Mutating a nanobody against a bacterial RidA protein

The target is a bacterial RidA family protein with this sequence: MSQAVRIGRQVYLSGQVALDERGEKVGPGDAEAQVRQIFRNIERLLEQAGAGLEDVALLTCYLTDAAHFPAYSAVKKEIFPGEAPAGTTVIVAGLLDPHFLLEVEVVASLD

The binder starts as this nanobody, numbered sequentially along the chain: DVQLQASGGGSVQAGGSLRLSCVASQNISNFFALGWYRQVPGSQRERVALISGVWIKYAGSVEGRFTISRDNAKNSIYLQMNNLKPEDSAVYYCRAKSSGSYWGQGTQVTVSS

In silico complex, binder last:
């Protein structure tokens, strides 16, 4: 499965979870650590596709529990101070691996 | 609407320095990314330097020579350009990014060998 697909000037990322570059799970039980790793993954993938965090248009966040939202919200505000990109946040029944507390899907535009 | 006014360009000998300024018409804390891009005729705009709340990035070709900074009180961002090379000659544009993308009009930098 591709981690990032570029179609013209739009970039679509597969949902990102708290795996580092070596494929190791990060931050067991630690929502903040997982969110930070997720955004590091997002940045790396965007840069590989010729984009960056500055080009993010839409963030879709899938939480396993509402209790993880404060960590997601706080880190997102650090990365996107002021007027943030469009976003959807929902609570889901679960992710495929119970280690992951959240998953974030990204669309970016170079336009 | 957001207005960006870039200034500070000019002509300089190789090895010289210039400082670019960009003033925004609204509070720059409203934007999640601010930066400088450059363009030579016939090419796409190239990202030069970006600044955000938690990160700064530079193009590899300018790293160590250029410094981006911001002054929230003056609604301004700056690009200090040292050890300029002829390859740095371009029109430089400032950009502010939030839900929209806003561009300054550009300022010409010309570096003679």
């Amino acid at each position: 499965m591709s981690q990032a697909v570029r179609i013209g000037r739009q970039v679509y990322l597969s949902g990102q979870v708290a795996l580092d570059e070596r494929g190791e799970k990060v931050g067991p039980g630690d929502a903040e650590a997982q969110v930070r790793q997720i955004f590091r993954n997002i940045e790396r993938l965007l840069e590989q596709a010729g984009a960056g965090l500055e080009d993010v248009a839409l963030l879709t966040c899938y939480l396993t529990d509402a209790a993880h939202f404060p960590a997601y919200s706080a880190v997102k505000k650090e990365i996107f101070p002021g007027e943030a990109p469009a976003g959807t946040t929902v609570i889901v029944a679960g992710l495929l691996d119970p280690h992951f507390l959240l998953e974030v899907e990204v669309v970016a535009s170079l336009d | 609407d957001v207005q960006l006014q870039a200034s500070g360009g000019g002509s300089v000998q190789a090895g010289g320095s210039l400082r670019l300024s960009c003033v925004a018409s609204q509070n720059i804390s409203n934007f999640f990314a601010l930066g400088w891009y450059r363009q030579v005729p016939g090419s796409q705009r190239e990202r030069v330097a970006l600044i955000s709340g938690v990160w700064i990035k530079y193009a590899g070709s300018v790293e160590g020579r250029f410094t981006i900074s911001r002054d929230n009180a003056k609604n301004s961002i700056y690009l200090q350009m040292n050890n300029l090379k002829p390859e740095d000659s371009a029109v430089y544009y400032c950009r502010a990014k939030s839900s929209g993308s806003y561009w300054g009009q550009g300022t010409q930098v010309t570096v003679s060998s």

Every structure and binding outcome here comes from prediction, not measurement.

The first variant is S52D, in the binder's CDR2 loop, where the serine hydrogen bonds to the backbone of target I79. With S52D in place, predicted binding is weaker than for the starting design, which remains the parent, the best design so far. The variant has no reliable modelled pose, but a negative charge plausibly sits poorly near hydrophobic residues on an already acidic surface.

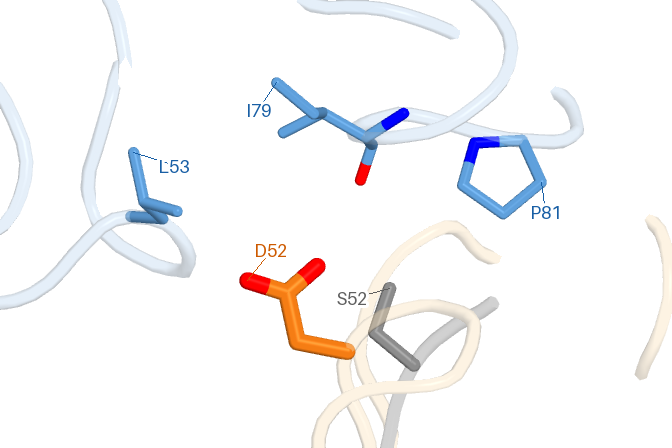
S52D laid onto the parent's pose, with the old side chain gray, the new one orange, and target L53, I79 and P81 blue. In every panel, a dashed line is a polar contact in that particular model; a bond that most other predictions lack is treated as absent in the text.

N30R changes a CDR1 residue whose backbone hydrogen bonds to that of E83, in a target loop. The modelled complex is likely tighter than the parent's. Arginine keeps the backbone bond, lies against E83 and forms a salt bridge with it, which probably outweighs the hydrogen bonds that binder S98 and S99 lose to the same glutamate. Binder W55 also gains a bond to the backbone of target I79. N30R is carried forward.

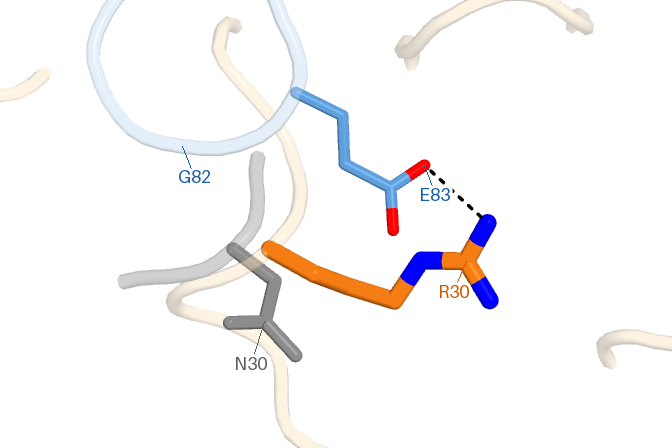
N30R beside target G82 and E83.

Next is G53R, at a CDR2 glycine that only grazes target P81. The prediction is a worse binder, so the parent stays. The arginine rests against P81, and binder K97 gains a hydrogen bond to the backbone of target V56. These contacts don't explain the loss, though the loop may have trouble accommodating such a long side chain.

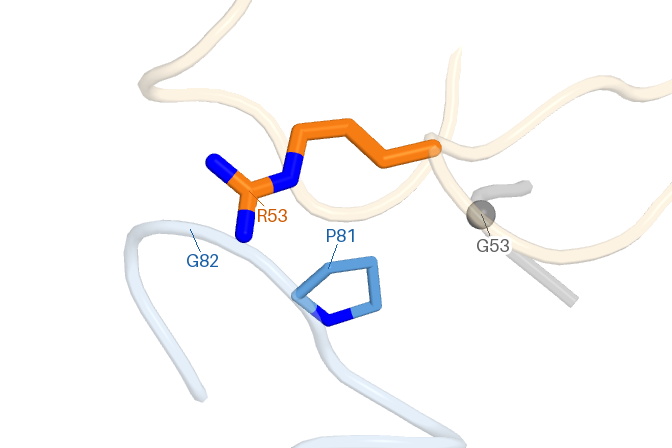
G53R with target P81 and G82.

K97R and S98G come together in CDR3. In the parent, K97 brushes target E54 and V56, while S98 sits against target E83. The pair leaves the nanobody a stronger predicted binder, and both mutations are kept. R97 hydrogen bonds to the backbones of E54 and V56. G98 hardly reaches E83, but binder S99 now hydrogen bonds to it, and binder R95 bonds to the backbone of target D111. Arginine's extra donors and glycine's flexibility could each help, so neither gets the credit alone.

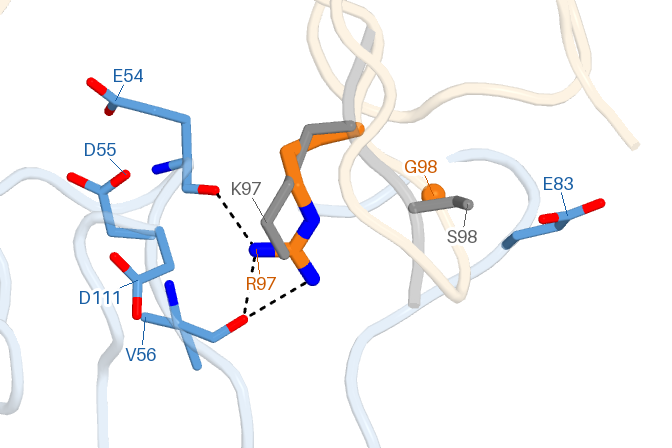
K97R and S98G among target E54, D55, V56, E83 and D111.

Another CDR3 variant combines R95H and R97H. R95 makes a salt bridge with target D55 alongside its bond to D111, and R97 holds the target backbone at E54 and V56. With both histidines in place, computed binding is far weaker, and the arginines stay. No dependable pose emerges. Histidine is shorter and mostly uncharged at neutral pH, so it probably cannot replace those interactions, though the two mutations' effects can't be separated.

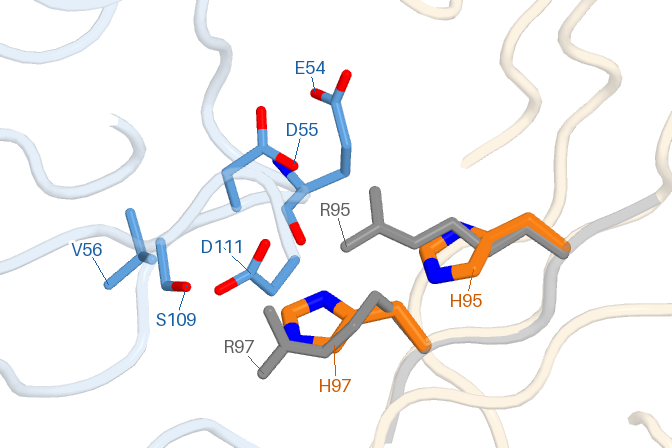
R95H and R97H laid onto the parent's pose, near target E54, D55, V56, S109 and D111.

S52I returns to the CDR2 serine, which in the current parent only skims target I79 and P81. The predicted complex is tighter, and this variant becomes the parent. Isoleucine nestles against L53, E54 and I79 on the target's helices. Nearby, binder G53 gains a backbone hydrogen bond with I79, and binder W55 settles against target E78 and I79. Covering this partly hydrophobic patch seems to outweigh the loss of binder K57's salt bridge to target E47 and of the bonds from binder R95 and S101 to target D111.

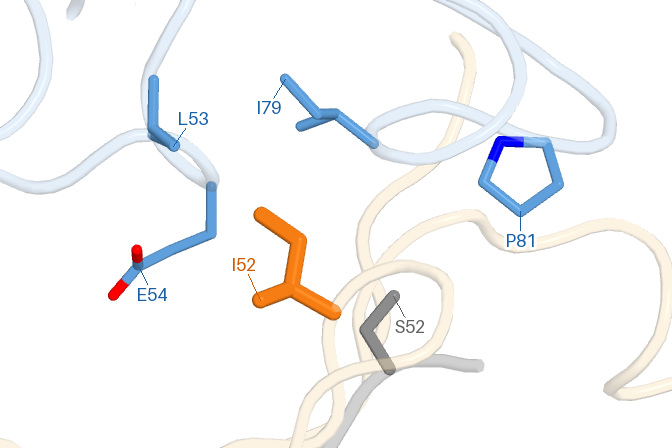
S52I with target L53, E54, I79 and P81.

I52L swaps that isoleucine, lying against target L53, E54 and I79, for its isomer. In the model this is probably a neutral change. Leucine touches the same residues, suggesting that size and hydrophobicity matter more here than where the side chain branches. The parent keeps I52.

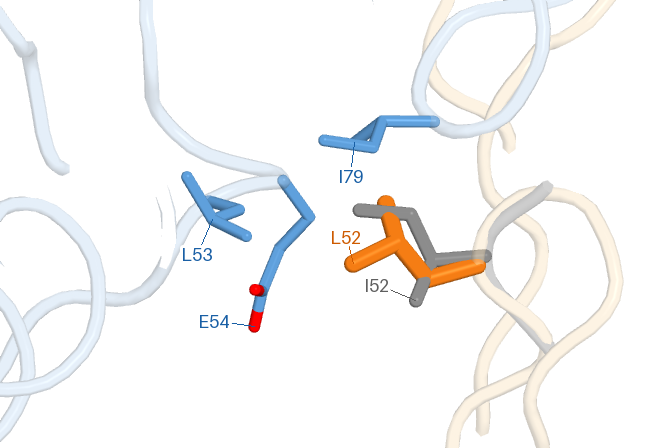
I52L beside target L53, E54 and I79.

In CDR1, F32R replaces a phenylalanine that contacts target E54 and the loop residues F80, P81, A84 and P85. The mutation leaves a far weaker predicted binder and is dropped. Arginine hydrogen bonds to the backbones of target V56 and E83, but of the ring's partners it retains only P85. Binder R30 also loses its hold on E83. The new polar bonds, even with some added CDR2 contacts, apparently cannot make up for the ring's fit.

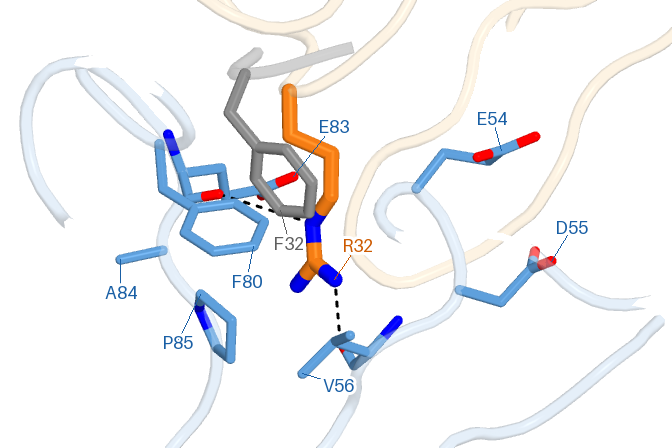
F32R among target E54, D55, V56, F80, E83, A84 and P85.

F32V puts a small, branched hydrophobic residue where the ring spans target E54 and the loop from F80 to P85. The complex is predicted to be far looser, so F32 stays. Valine lies against F80 alone, and binder R97 loses its bonds to the backbones of target E54 and V56. Valine is probably too short to fill the site.

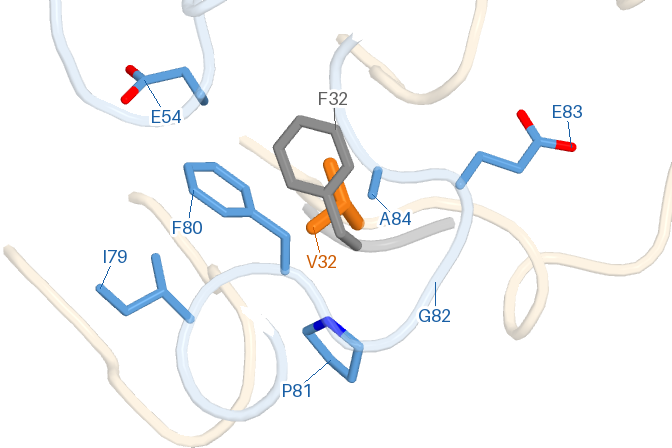
F32V with target E54 and the stretch from I79 to A84.

F32M trades the same ring, with its contacts to target E54, F80, P81, A84 and P85, for a long, flexible hydrophobic chain. The prediction is a much worse binder, and the parent is unchanged. Methionine keeps all those partners except P81, so the contacts hardly explain the size of the drop. A flat, rigid ring may fit more snugly than a chain that merely reaches the same neighbours.

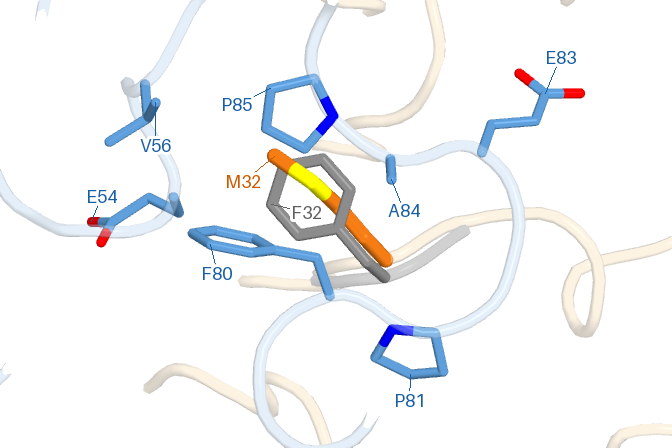
F32M amid target E54, V56, F80, P81, E83, A84 and P85.

F32N brings a small polar amide to the ring's place between target E54 and the loop. It leaves the nanobody a far weaker binder in the model and is set aside. Asparagine touches target F80, G82 and E83 and bonds to the backbones of G82 and E83, but gives up E54, P81, A84 and P85. Although binder R95 and R97 gain salt bridges to target D111 and D55 respectively, the missing aromatic surface seems to matter more.

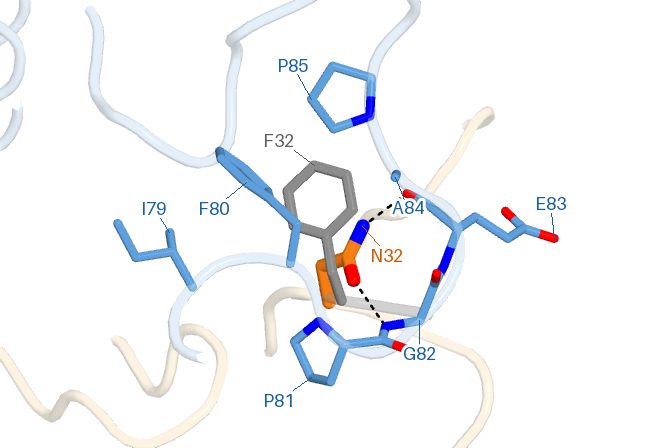
F32N alongside target residues I79 through P85.

G53S adds a small side chain to the CDR2 glycine, whose backbone now hydrogen bonds to that of target I79. With G53S in place, predicted binding is about the same. Serine bonds to the backbone of target E78 instead and touches I79 and P81. Binder S101 gains a bond to target D111, while binder I52 loses contact with I79. The gains and losses appear to cancel, and G53 stays.

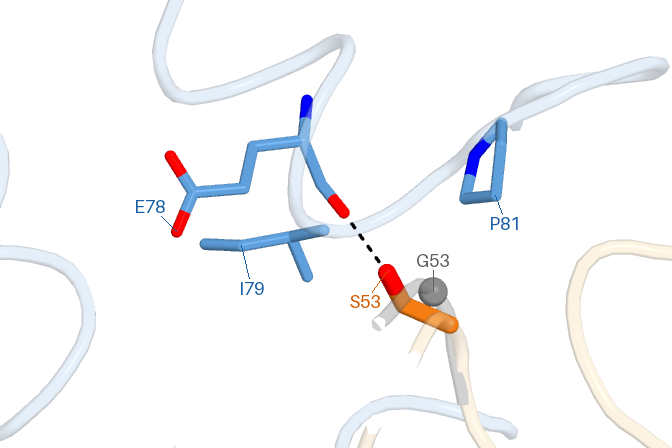
G53S near target E78, I79 and P81.

R97K and S99R are made together in CDR3, where R97 bonds to the target backbone at E54 and V56, and S99 touches and hydrogen bonds to target E83. The modelled complex is likely no tighter or looser than the parent's. Lysine loses those backbone bonds, while R99 forms a salt bridge with E83. Binder R95 gains a bridge to target D111, and binder F32 loses touch with target A84. One mutation may offset the other, or both may matter little. Neither is kept.

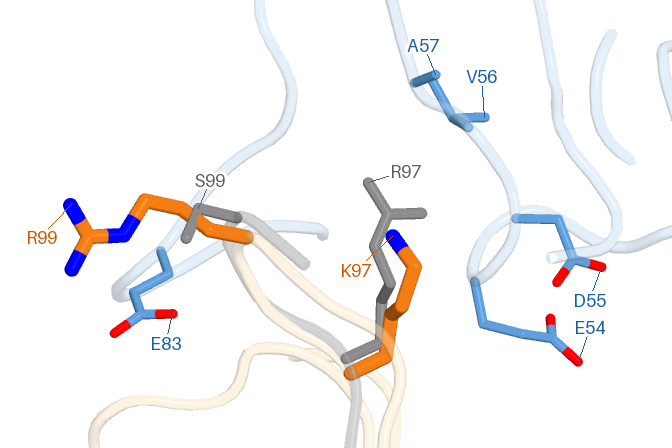
R97K and S99R with target E54, D55, V56, A57 and E83.

R95Y replaces the CDR3 arginine that pairs with target D55. This is predicted to be a worse binder, so R95 remains. Tyrosine leans on target E54 but makes no salt bridge, and binder I52 slips away from target I79. The acidic patch probably favors a positive charge here.

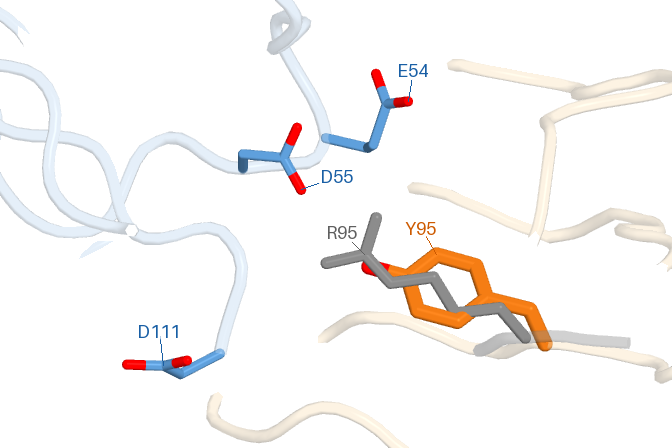
R95Y beside target E54, D55 and D111.

I52F puts an aromatic ring where the CDR2 isoleucine meets target L53, E54 and I79. It leaves a much weaker predicted binder and is dropped. The ring keeps those neighbours and adds target F80, but binder A33 and Y37 lose their contacts with E54, and binder G53 loses its backbone bond to I79. The extra bulk probably pushes the surrounding interface out of place.

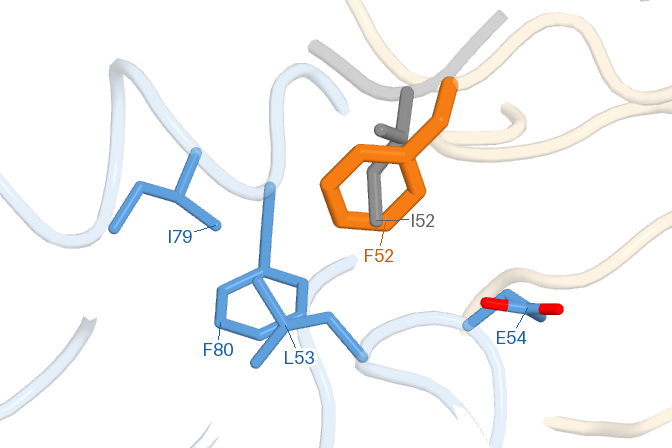
I52F with target L53, E54, I79 and F80.

F32L substitutes leucine for the CDR1 ring that lies against target E54, F80, P81, A84 and P85. With leucine there, binding is expected to be far weaker, and the parent keeps F32. The pose is too uncertain to read contacts from, but together with valine and methionine, the result suggests that hydrophobicity alone is not enough at this position.

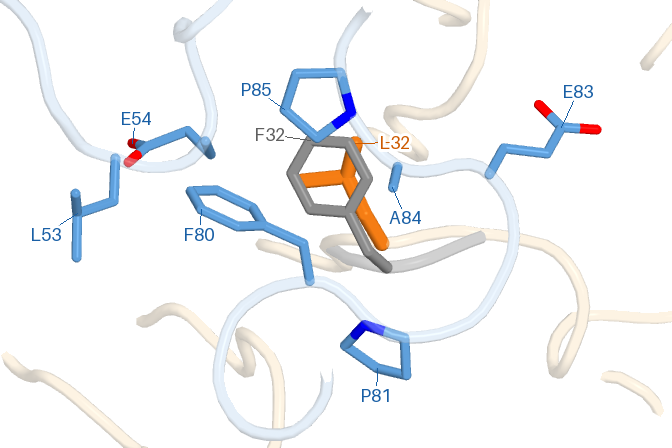
F32L laid onto the parent's pose, among target L53, E54, F80, P81, E83, A84 and P85.

K57F changes a CDR2 lysine that forms a salt bridge with E43, on a target helix. The computed complex is likely looser, so K57 stays. Phenylalanine touches E43 but cannot pair with its charge, and binder W55 shifts from target E78 to L53. The lost salt bridge is the simplest explanation.

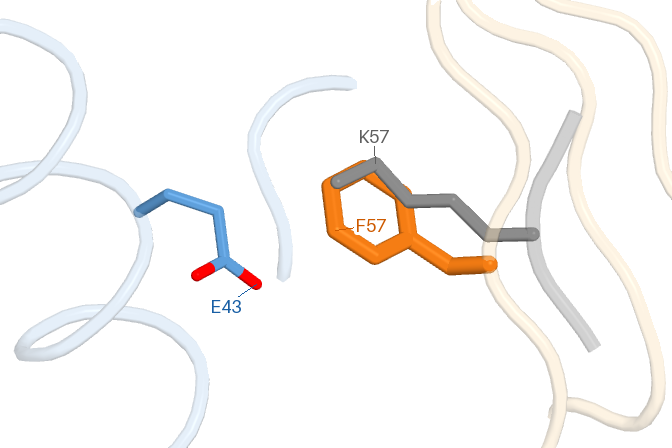
K57F next to target E43.

L50N replaces a CDR2 leucine resting against target E54 with a polar residue of similar size. The prediction points to a worse binder, and L50 is retained. Asparagine still touches E54 and adds a hydrogen bond to it, while binder I52 loses contact with target I79. The new bond may not repay the cost of taking a polar amide out of water.

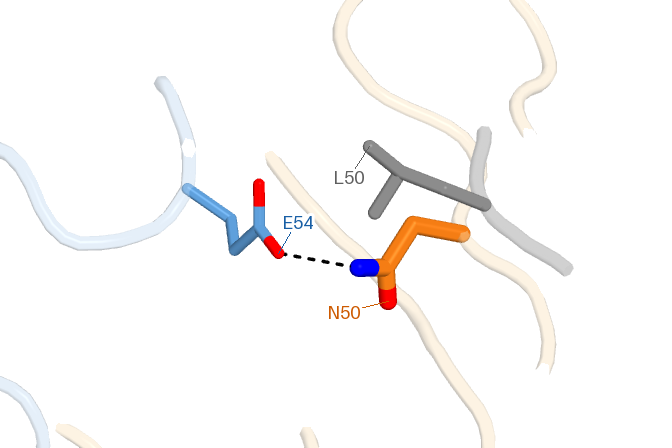
L50N next to target E54.

The best design overall carries N30R, S52I, K97R and S98G. It is predicted to bind far better than the starting nanobody, and its interface is modelled with confidence.

Its sequence is: DVQLQASGGGSVQAGGSLRLSCVASQNISRFFALGWYRQVPGSQRERVALIIGVWIKYAGSVEGRFTISRDNAKNSIYLQMNNLKPEDSAVYYCRARGSGSYWGQGTQVTVSS

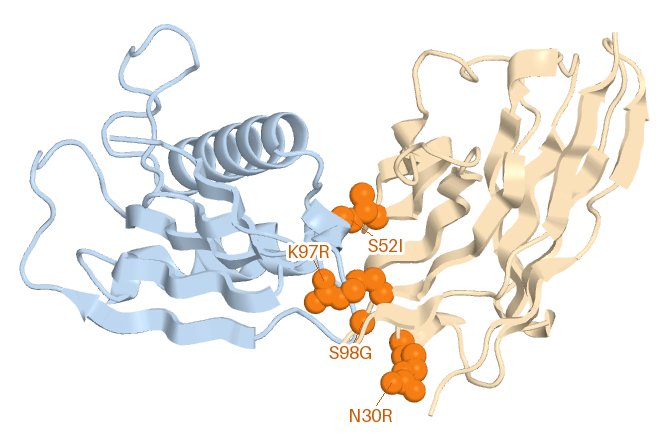
The whole final complex, with the target pale blue, the binder pale orange, and side chains that differ from the start as orange spheres.

The predictions favor a binder with a closely fitted hydrophobic centre. Position 32 wants phenylalanine against target E54 and the loop from F80 to P85: arginine, valine, methionine, asparagine and leucine all fare far worse, while other aromatics are untested. Position 52 wants a medium aliphatic side chain, isoleucine or leucine, against target L53, E54 and I79. Leucine is preferred to asparagine at binder position 50, and position 53 does best when small, as glycine or serine.

Around that centre, the predictions favor positive charges facing the target's acids: binder R30 with target E83, binder K57 with target E43, and binder R95 with target D55. In CDR3, R97 and G98 are favored as a pair, though K97 with R99 does about as well when G98 is present. The binder's framework also takes part, with Y37 bonding to target E54 and R47 bridging target E47 and E54, but no variant tests either.

The changes to avoid, by these predictions, are giving up the binder's ring at 32, placing an acid or a bulky ring at 52, putting arginine at 53, and trading the charges at 57 or 95 for aromatics. An added contact is no guarantee of stronger predicted binding, so judge each mutation also by what it does to its neighbours.